The target is a carrier domain-containing protein from Burkholderiaceae.

Target sequence: MTQHETLHADVAALVESVVLRLVRDDELLLETGLVDSVLAVEIVMGVEMQFGVRIPPTEIAEHLASVDALCAFIAANR

Starting antibody Fv, numbered sequentially along each chain: VH: QVQLVQSGAELKKPGSSVKVSCKASGYDFTEYVMNWVKQAPGQGLEWIGRILPGRGTTHYNQDFKDKATLTVDKSTNTAYMELSSLRSEDTAVYYCARLEPHGKIDWGQGTLVTVSS VL: DIQMTQSPSTLSASVGDRVTITCKASENIFIVLSWYQQKPGKAPKLLIYGASTLQTGVPSRFSGSGSGTDFTLTISSLQPDDFATYYCGQTLPYGMTFGQGTKVEVK

Computed backbone of the complex, before any changes:
């Protein structure tokens, strides 16, 4: 299993632990209402704690759009 | 409507194990986490852990990580909790519960496990 | 672990009284708090989730308020059916934790 596949699995697990259900990698999290403002804060805090990456507040909507988007951001900034 | 039907009461001896089942209906079992909660006689509620059936991933209360094992059988829409090395303090009603992010929850009817020497 | 502290542990009240139960979290849980009612021999029943959202079928005399660490369940006019034990609980990602319960009993 590659490091990218491991990162993707870890990011998906983080998001699923917050939303308490399965999510698909391309599922729209914010636009569908699956992730509201409270859950978004939980994901942002979890990302910082688990991956050491801080999401700028003005960029939350961009990077929490999906698991795929979040994973790309983490990969680029860690 | 969500229904969670648990297996019947169990009478066990110390040192043995027990496996409690929780059969789910009325929703997609693989999509939502299933929680397990302990309530000892006359006591409050204590979270044991949760499992996401679609991934098989688990998260345990630290106090129960050496006591409880959570599994699922996706083909029968059934979640299981196994308690090992039973002691008298494991005597309790055990609930399965389906939780949604806003704290919306559906409870099973509970399973009494009694551990007596 | 996020600890949930309820007060009071026991509350004696009469039908018609306004009842207030409080719940304090050991750290910020935003509005991720639920209130449950439980009667002997029964599973807990959800009353309120998201701190203030009333569950379908629950009478409007029940209300919840608060955010962050301090939360309140209010019963505006206690009815005979409301004598029970009440629990608060939080459901953030690290797992559920519950208050120790508040028994509301006949004065």
């Amino acid at each position: 299993m590659t490091q990218h596949e491991t990162l993707h699995a870890d990011v998906a697990a983080l998001v699923e632990s917050v939303v308490l259900r399965l999510v698909r990698d391309d599922e729209l999290l914010l636009e569908t209402g699956l992730v509201d403002s409270v859950l978004a804060v939980e994901i942002v805090m979890g990302v910082e704690m688990q991956f050491g990456v801080r999401i700028p507040p003005t960029e939350i909507a961009e990077h929490l759009a999906s698991v795929d988007a979040l994973c790309a951001f983490i990969a680029a900034n860690r | 409507q969500v229904q969670l039907v648990q297996s019947g009461a169990e009478l066990k001896k110390p040192g043995s194990s027990v496996k409690v089942s929780c059969k789910a209906s009325g929703y997609d079992f693989t999509e939502y986490v299933m929680n397990w909660v302990k309530q000892a006689p006359g006591q409050g509620l204590e979270w044991i852990g949760r499992i996401l059936p679609g991934r098989g991933t688990t998260h345990y209360n630290q106090d129960f990580k050496d006591k409880a094992t959570l599994t699922v059988d996706k083909s029968t829409n059934t979640a299981y909790m196994e308690l090992s090395s039973l002691r008298s303090e494991d005597t309790a009603v055990y609930y399965c519960a389906r939780l949604e992010p806003h704290g919306k929850i559906d409870w099973g009817q509970g399973t009494l496990v009694t551990v007596s020497s | 672990d996020i600890q949930m502290t309820q007060s009071p542990s026991t509350l004696s009240a009469s039908v018609g009284d306004r009842v207030t139960i409080t719940c304090k979290a050991s750290e910020n849980i935003f509005i991720v708090l639920s209130w449950y009612q439980q009667k002997p021999g029964k599973a807990p029943k959800l009353l309120i989730y998201g701190a203030s959202t009333l569950q379908t079928g629950v009478p409007s005399r029940f209300s919840g308020s608060g955010s962050g660490t301090d939360f309140t369940l209010t019963i505006s006019s206690l009815q005979p059916d409301d004598f029970a034990t009440y629990y608060c609980g939080q459901t953030l990602p690290y797992g559920m934790t519950f208050g120790q319960g508040t028994k509301v009993e006949v004065k």

All structures and binding effects described here were computed, and none was measured.

Heavy-chain E31V + Y32W, in CDR-H1, improved the modelled interface. V31 gave up the glutamate's salt bridges to target R21 and R24, but packed against R21 and kept the backbone hydrogen bond to L22. The larger W32 reached target L20 as well as R21, and heavy-chain H102 gained contact with target L39. Nonpolar packing along this target loop seemed to outweigh the lost charge pairing, though neither mutation could be credited alone. This variant became the current lead.

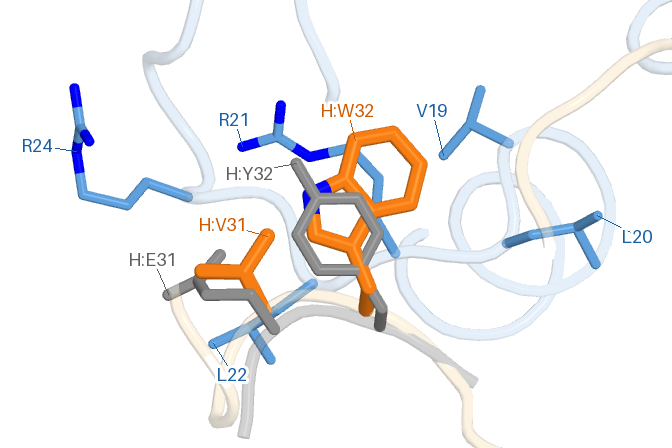
Heavy-chain E31V + Y32W beside target L20, R21, L22 and R24, with old side chains in gray, new ones in orange and target residues in blue. Here and below, any dashes link polar atoms that lie close in one sampled model; some don't hold up in repeat predictions, and the text doesn't count them.

Heavy-chain V31Y + H102R was expected to be a much weaker binder. Y31 kept the backbone hydrogen bond but lay against target L22 instead of R21. In CDR-H3, H102 had hydrogen-bonded to target D36 and rested on V38 and L39, whereas arginine only grazed D36 despite its complementary charge. Light-chain contacts with target V38, V41 and E42 also disappeared, suggesting a disturbance that spread across the site.

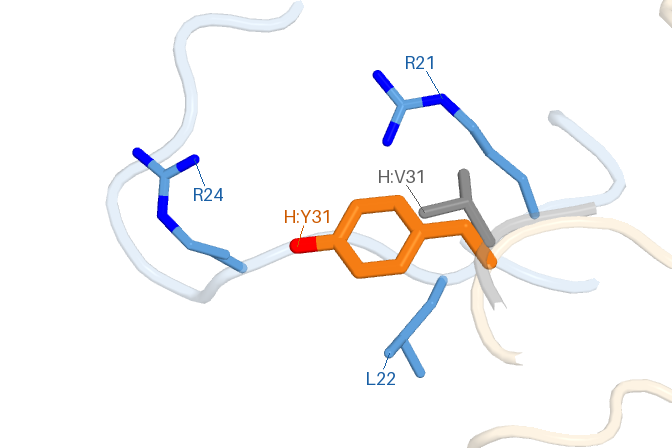
Heavy-chain V31Y with target R21, L22 and R24.

Heavy-chain L52I + light-chain V32N left the predicted binding about the same, and the current lead was kept. In CDR-H2, L52 had spanned target E16, R21 and L22, while the β-branched isoleucine reached only L22. In CDR-L1, N32 replaced a marginal contact with target V38 by a hydrogen bond to E42, although light-chain L92 lost its hold on that glutamate. Gains and losses may have cancelled.

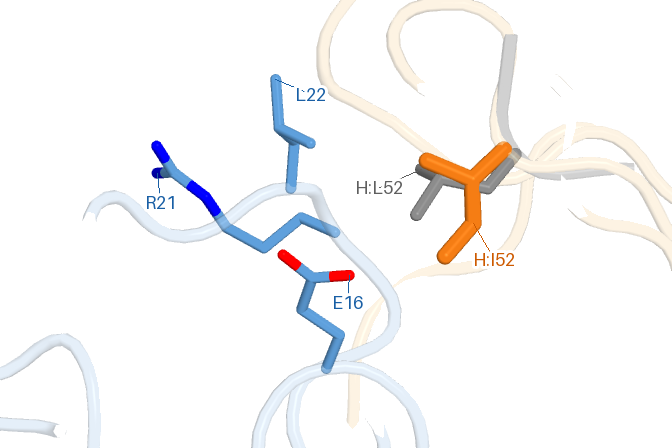
Heavy-chain L52I with target E16, R21 and L22.

Heavy-chain P101L made the antibody far less likely to bind, by the model. This CDR-H3 proline had sat against target V19 and L39, and with leucine the complex could not be placed reliably. Hydrophobicity alone was evidently insufficient. Proline's compact ring, or its restraint on the loop backbone, probably mattered.

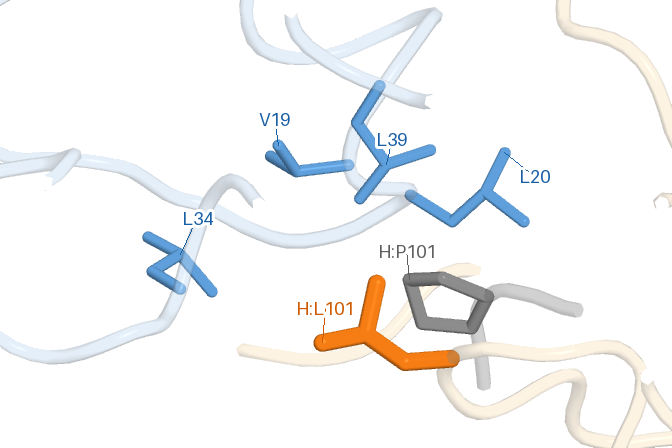
Heavy-chain P101L with target V19, L20, L34 and L39.

With heavy-chain W32Q + L52I, the modelled interface deteriorated sharply. No dependable binding geometry emerged, so the new contacts could not be read. Glutamine removed the broad aromatic surface that had covered target L20 and R21, while isoleucine again replaced the leucine beside E16, R21 and L22. Since L52I had been tolerated in another pairing, losing the tryptophan was the likelier cause, though this was not isolated.

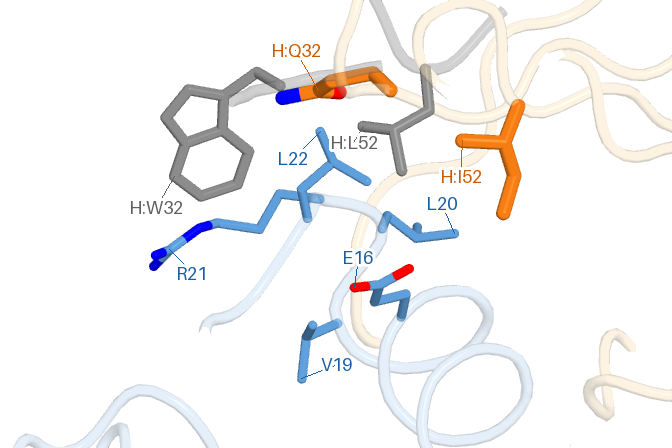
Heavy-chain W32Q + L52I with target E16, L20, R21 and L22.

Heavy-chain P101K + light-chain F30Y was expected to hurt badly. The model again failed to settle on an arrangement. Lysine put a flexible, charged chain where proline had met target V19 and L39, and tyrosine added a hydroxyl to the CDR-L1 ring that had lain on target V41, E42 and M45. Given the result with P101L, replacing the proline could have been enough, leaving the effect of F30Y unknown.

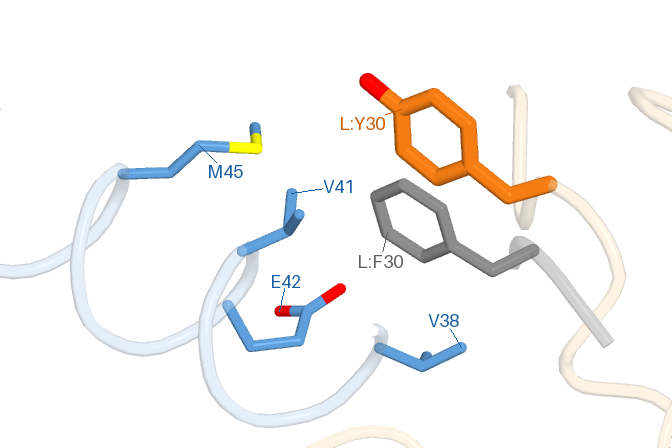
Light-chain F30Y, laid onto the earlier design's pose, with target V38, V41, E42 and M45.

Heavy-chain E100Y + H102Y was inferior by the score. Position 100 in CDR-H3 only brushed target L20 with either side chain, so the added ring found little to do. Y102 kept a hydrogen bond to target D36 and packed against D36 and V38, but no longer reached L39. Light-chain I31 also lost target V38. Poorer coverage of this hydrophobic patch may have accounted for the decline.

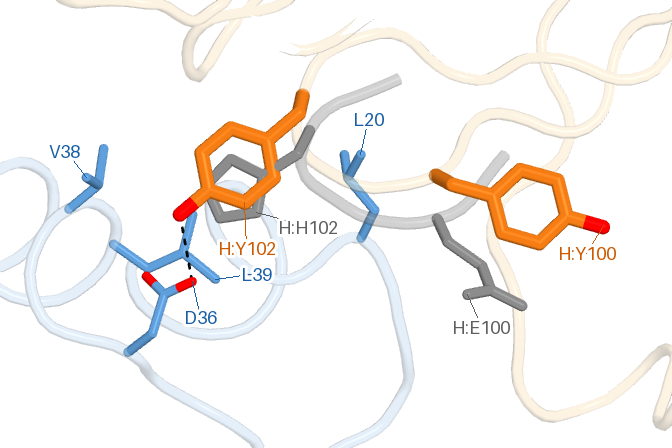
Heavy-chain E100Y + H102Y with target L20, D36, V38 and L39.

For heavy-chain L99R, in CDR-H3, the model predicted much weaker binding. Arginine still lay against target L20, as leucine had, but brought a charge to a nonpolar contact. Heavy-chain R55 lost its hydrogen bond to the backbone of target V23, and the light chain rearranged, with I31 leaving target V38 and L92 moving from E42 to M45. New contacts, including a hydrogen bond from light-chain Y94 to target Q50, did not compensate.

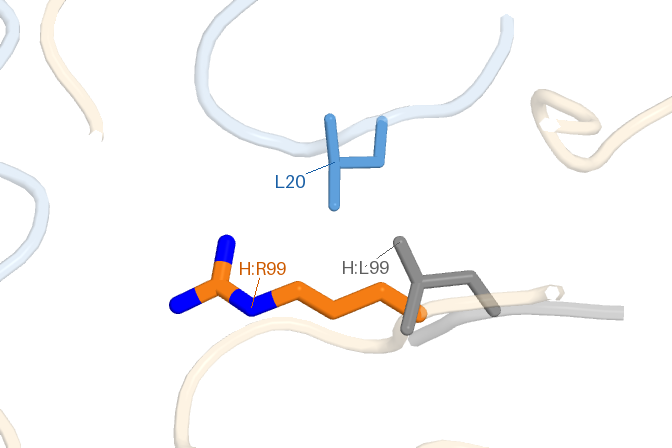
Heavy-chain L99R with target L20.

Heavy-chain R55K + L99Y was less likely to bind, by the model. In CDR-H2, lysine preserved arginine's salt bridge to target E16 and its contact with L22, but lost the packing on E16 and the hydrogen bond to the V23 backbone. Y99 still met target L20, while heavy-chain H102 slipped off target L39 and light-chain P93 off S17 and V18. Either the loss of the guanidinium group or the extra bulk at position 99 could have been responsible.

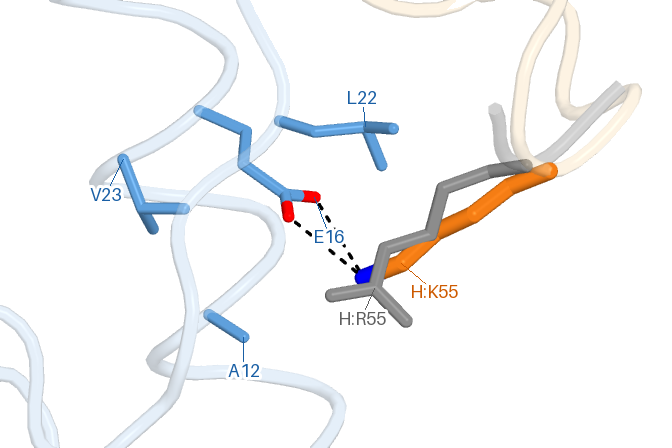
Heavy-chain R55K with target A12, E16, L22 and V23.

The modelled interface deteriorated greatly with heavy-chain R50Y + R55Y, both in CDR-H2. Position 50 stayed at the fringe of target S17. Y55 retained packing on target L22 but lost the salt bridge to E16 and the hydrogen bond to V23. Removing positive charge beside that glutamate was a plausible cause, and new contacts from light-chain Y94 to target L14, S17 and Q50 did not make up the difference.

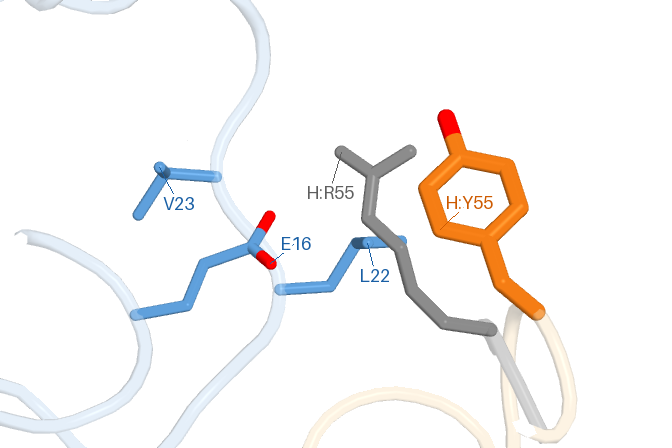
Heavy-chain R55Y with target E16, L22 and V23.

Heavy-chain R55T + light-chain T91P was expected to be a weaker binder. The short, neutral threonine no longer reached target E16 or V23 and scarcely met L22. Light-chain position 91, in CDR-L3, had no persistent target contact before or after, but its neighbours L92 and P93 lost target E42 and V18, respectively, and heavy-chain H102 lost target L39. Proline may have reshaped the loop, adding to the loss of arginine's interactions.

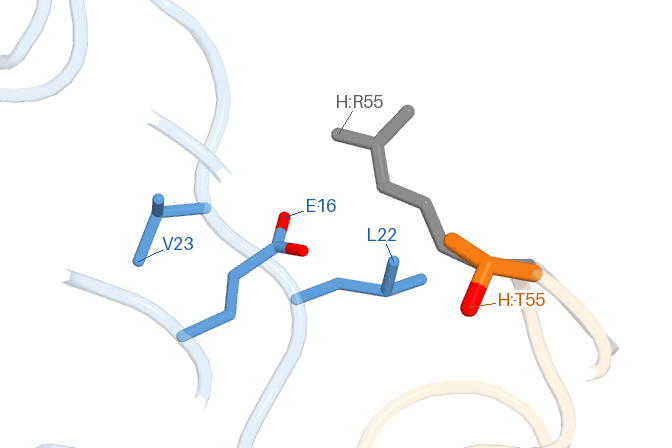
Heavy-chain R55T with target E16, L22 and V23.

Light-chain F30M was expected to help. Phenylalanine had covered target V41, E42 and M45, whereas methionine shifted along the helix to V38, V41 and E42, and light-chain P93 gained contact with target E42. A flexible hydrophobic chain may have fitted the two valines better than a rigid ring did. The mutation joined E31V + Y32W in the current lead.

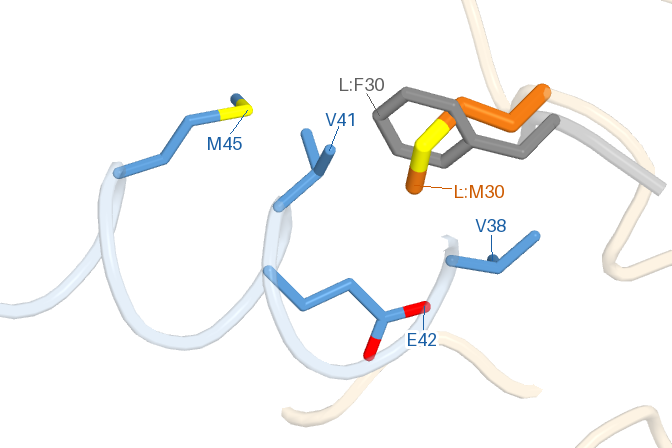
Light-chain F30M with target V38, V41, E42 and M45.

Heavy-chain L52S was far inferior by the score. Serine kept only a glancing contact with target L22, where leucine had filled the space among E16, R21 and L22. Light-chain M30 also lost target V38, and light-chain P93 lost target E42. Together with the earlier tolerance of isoleucine, this suggested that position 52 needed nonpolar bulk.

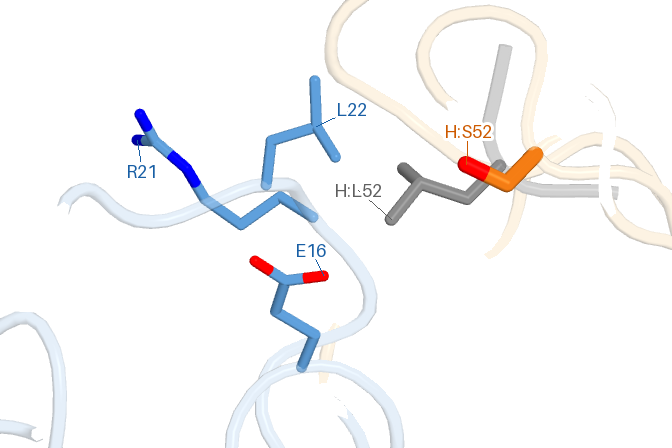
Heavy-chain L52S with target E16, R21 and L22.

Heavy-chain P101H caused a large deterioration in the modelled interface. Histidine contacted target L34 instead of V19 and L39. Heavy-chain W32 lost target L20, while light-chain M30 and L92 lost target V41 and E42, respectively. As with leucine and lysine, a larger residue without proline's backbone constraint seemed unable to seat CDR-H3 in the same way.

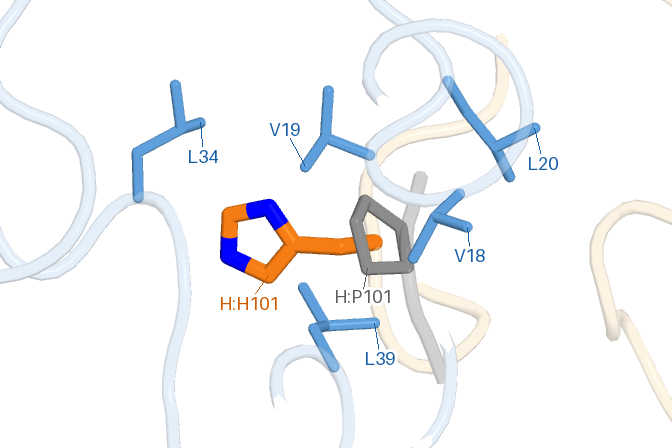
Heavy-chain P101H with target V19, L34 and L39.

Light-chain V32T + P93R was more likely to bind, by the model. In CDR-L3, R93 exchanged proline's packing on target S17, V18 and E42 for a salt bridge to E42. T32 remained marginal, just skimming target V38, and light-chain M30 lost contact with target E42. The new charge pair was the most evident explanation, although the mutations were not tested separately. Both were carried into the current lead.

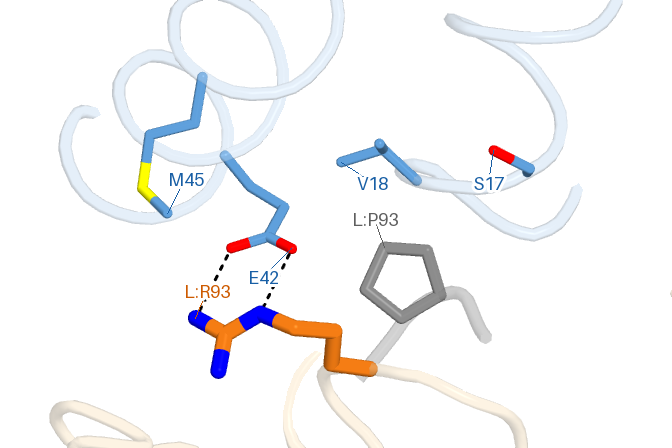
Light-chain P93R with target S17, V18, E42 and M45.

Heavy-chain T57I + light-chain Q55H was expected to make little difference. These positions, in CDR-H2 and CDR-L2, had no lasting contact with the target in either form, which fitted the neutral result. Neither mutation was retained.

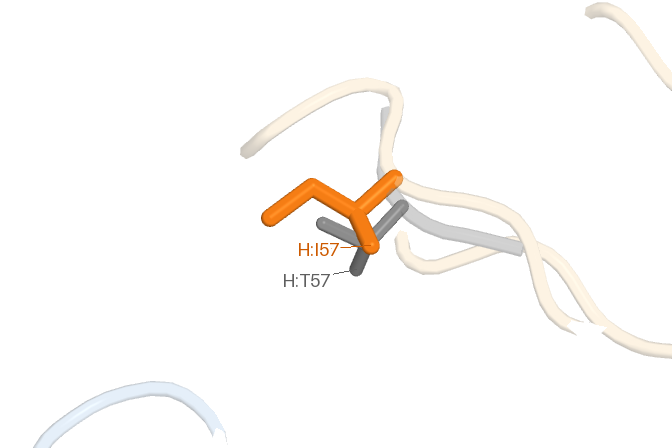
Heavy-chain T57I, with no target residue close enough to be drawn.

Heavy-chain L99Q was expected to hurt binding. Glutamine maintained the contact with target L20, but heavy-chain W32 lost its own contact there. A polar amide probably suited this hydrophobic cluster less well than leucine, consistent with the poorer predictions for variants carrying arginine or tyrosine here.

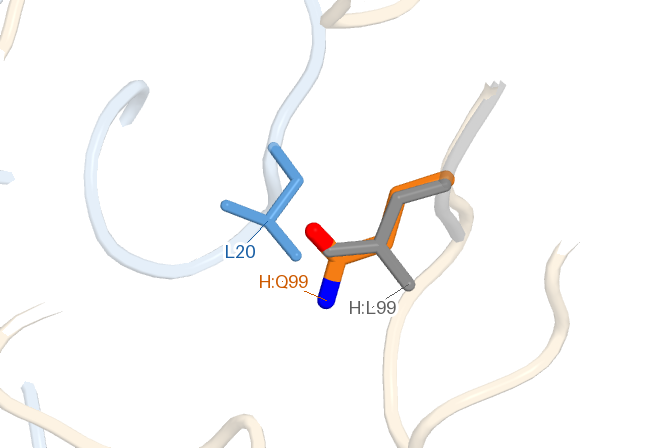
Heavy-chain L99Q with target L20.

The best design combined heavy-chain E31V + Y32W with light-chain F30M + V32T + P93R. It was expected to be a much stronger binder than the starting antibody, and its interface was modelled with confidence.

Final sequence: VH: QVQLVQSGAELKKPGSSVKVSCKASGYDFTVWVMNWVKQAPGQGLEWIGRILPGRGTTHYNQDFKDKATLTVDKSTNTAYMELSSLRSEDTAVYYCARLEPHGKIDWGQGTLVTVSS VL: DIQMTQSPSTLSASVGDRVTITCKASENIMITLSWYQQKPGKAPKLLIYGASTLQTGVPSRFSGSGSGTDFTLTISSLQPDDFATYYCGQTLRYGMTFGQGTKVEVK

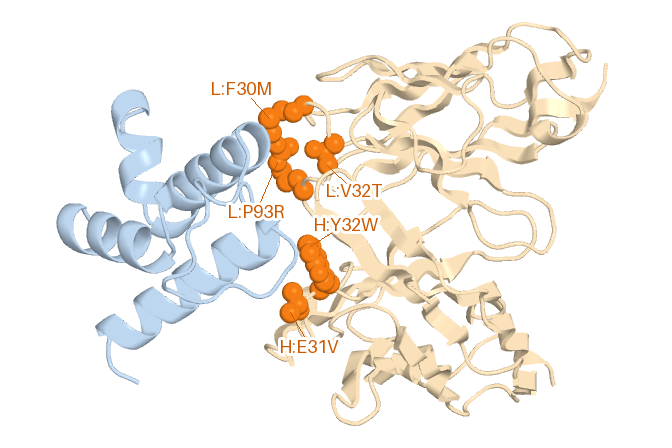
The whole final complex, with the target in pale blue, the binder in pale orange and the side chains that differ from the start as orange spheres.

The predictions favored close, largely nonpolar coverage of the target loop from L20 to L22. Heavy-chain V31 and V33 supplied backbone hydrogen bonds to target L22 and L20, supported by a large aromatic at heavy-chain 32 and leucines at 52 and 99. Heavy-chain P101 fitted against target V19 and L39, with heavy-chain H102 linking target D36 to the V38 and L39 patch. On that same helix, the model preferred methionine to phenylalanine at light-chain 30, beside target V38 and V41, with light-chain I31 and L92 adding packing. Positive charge was favored opposite the target's glutamates, with heavy-chain R55 facing E16 and light-chain R93 facing E42, whereas the starting salt bridges to target R21 and R24 appeared dispensable.

The predictions argued against replacing heavy-chain P101, putting a small polar residue at heavy-chain 52, or placing polar or charged side chains against target L20. Variants that replaced heavy-chain W32, R55 or H102 also fared worse, although each carried a second mutation, so those preferences were less certain.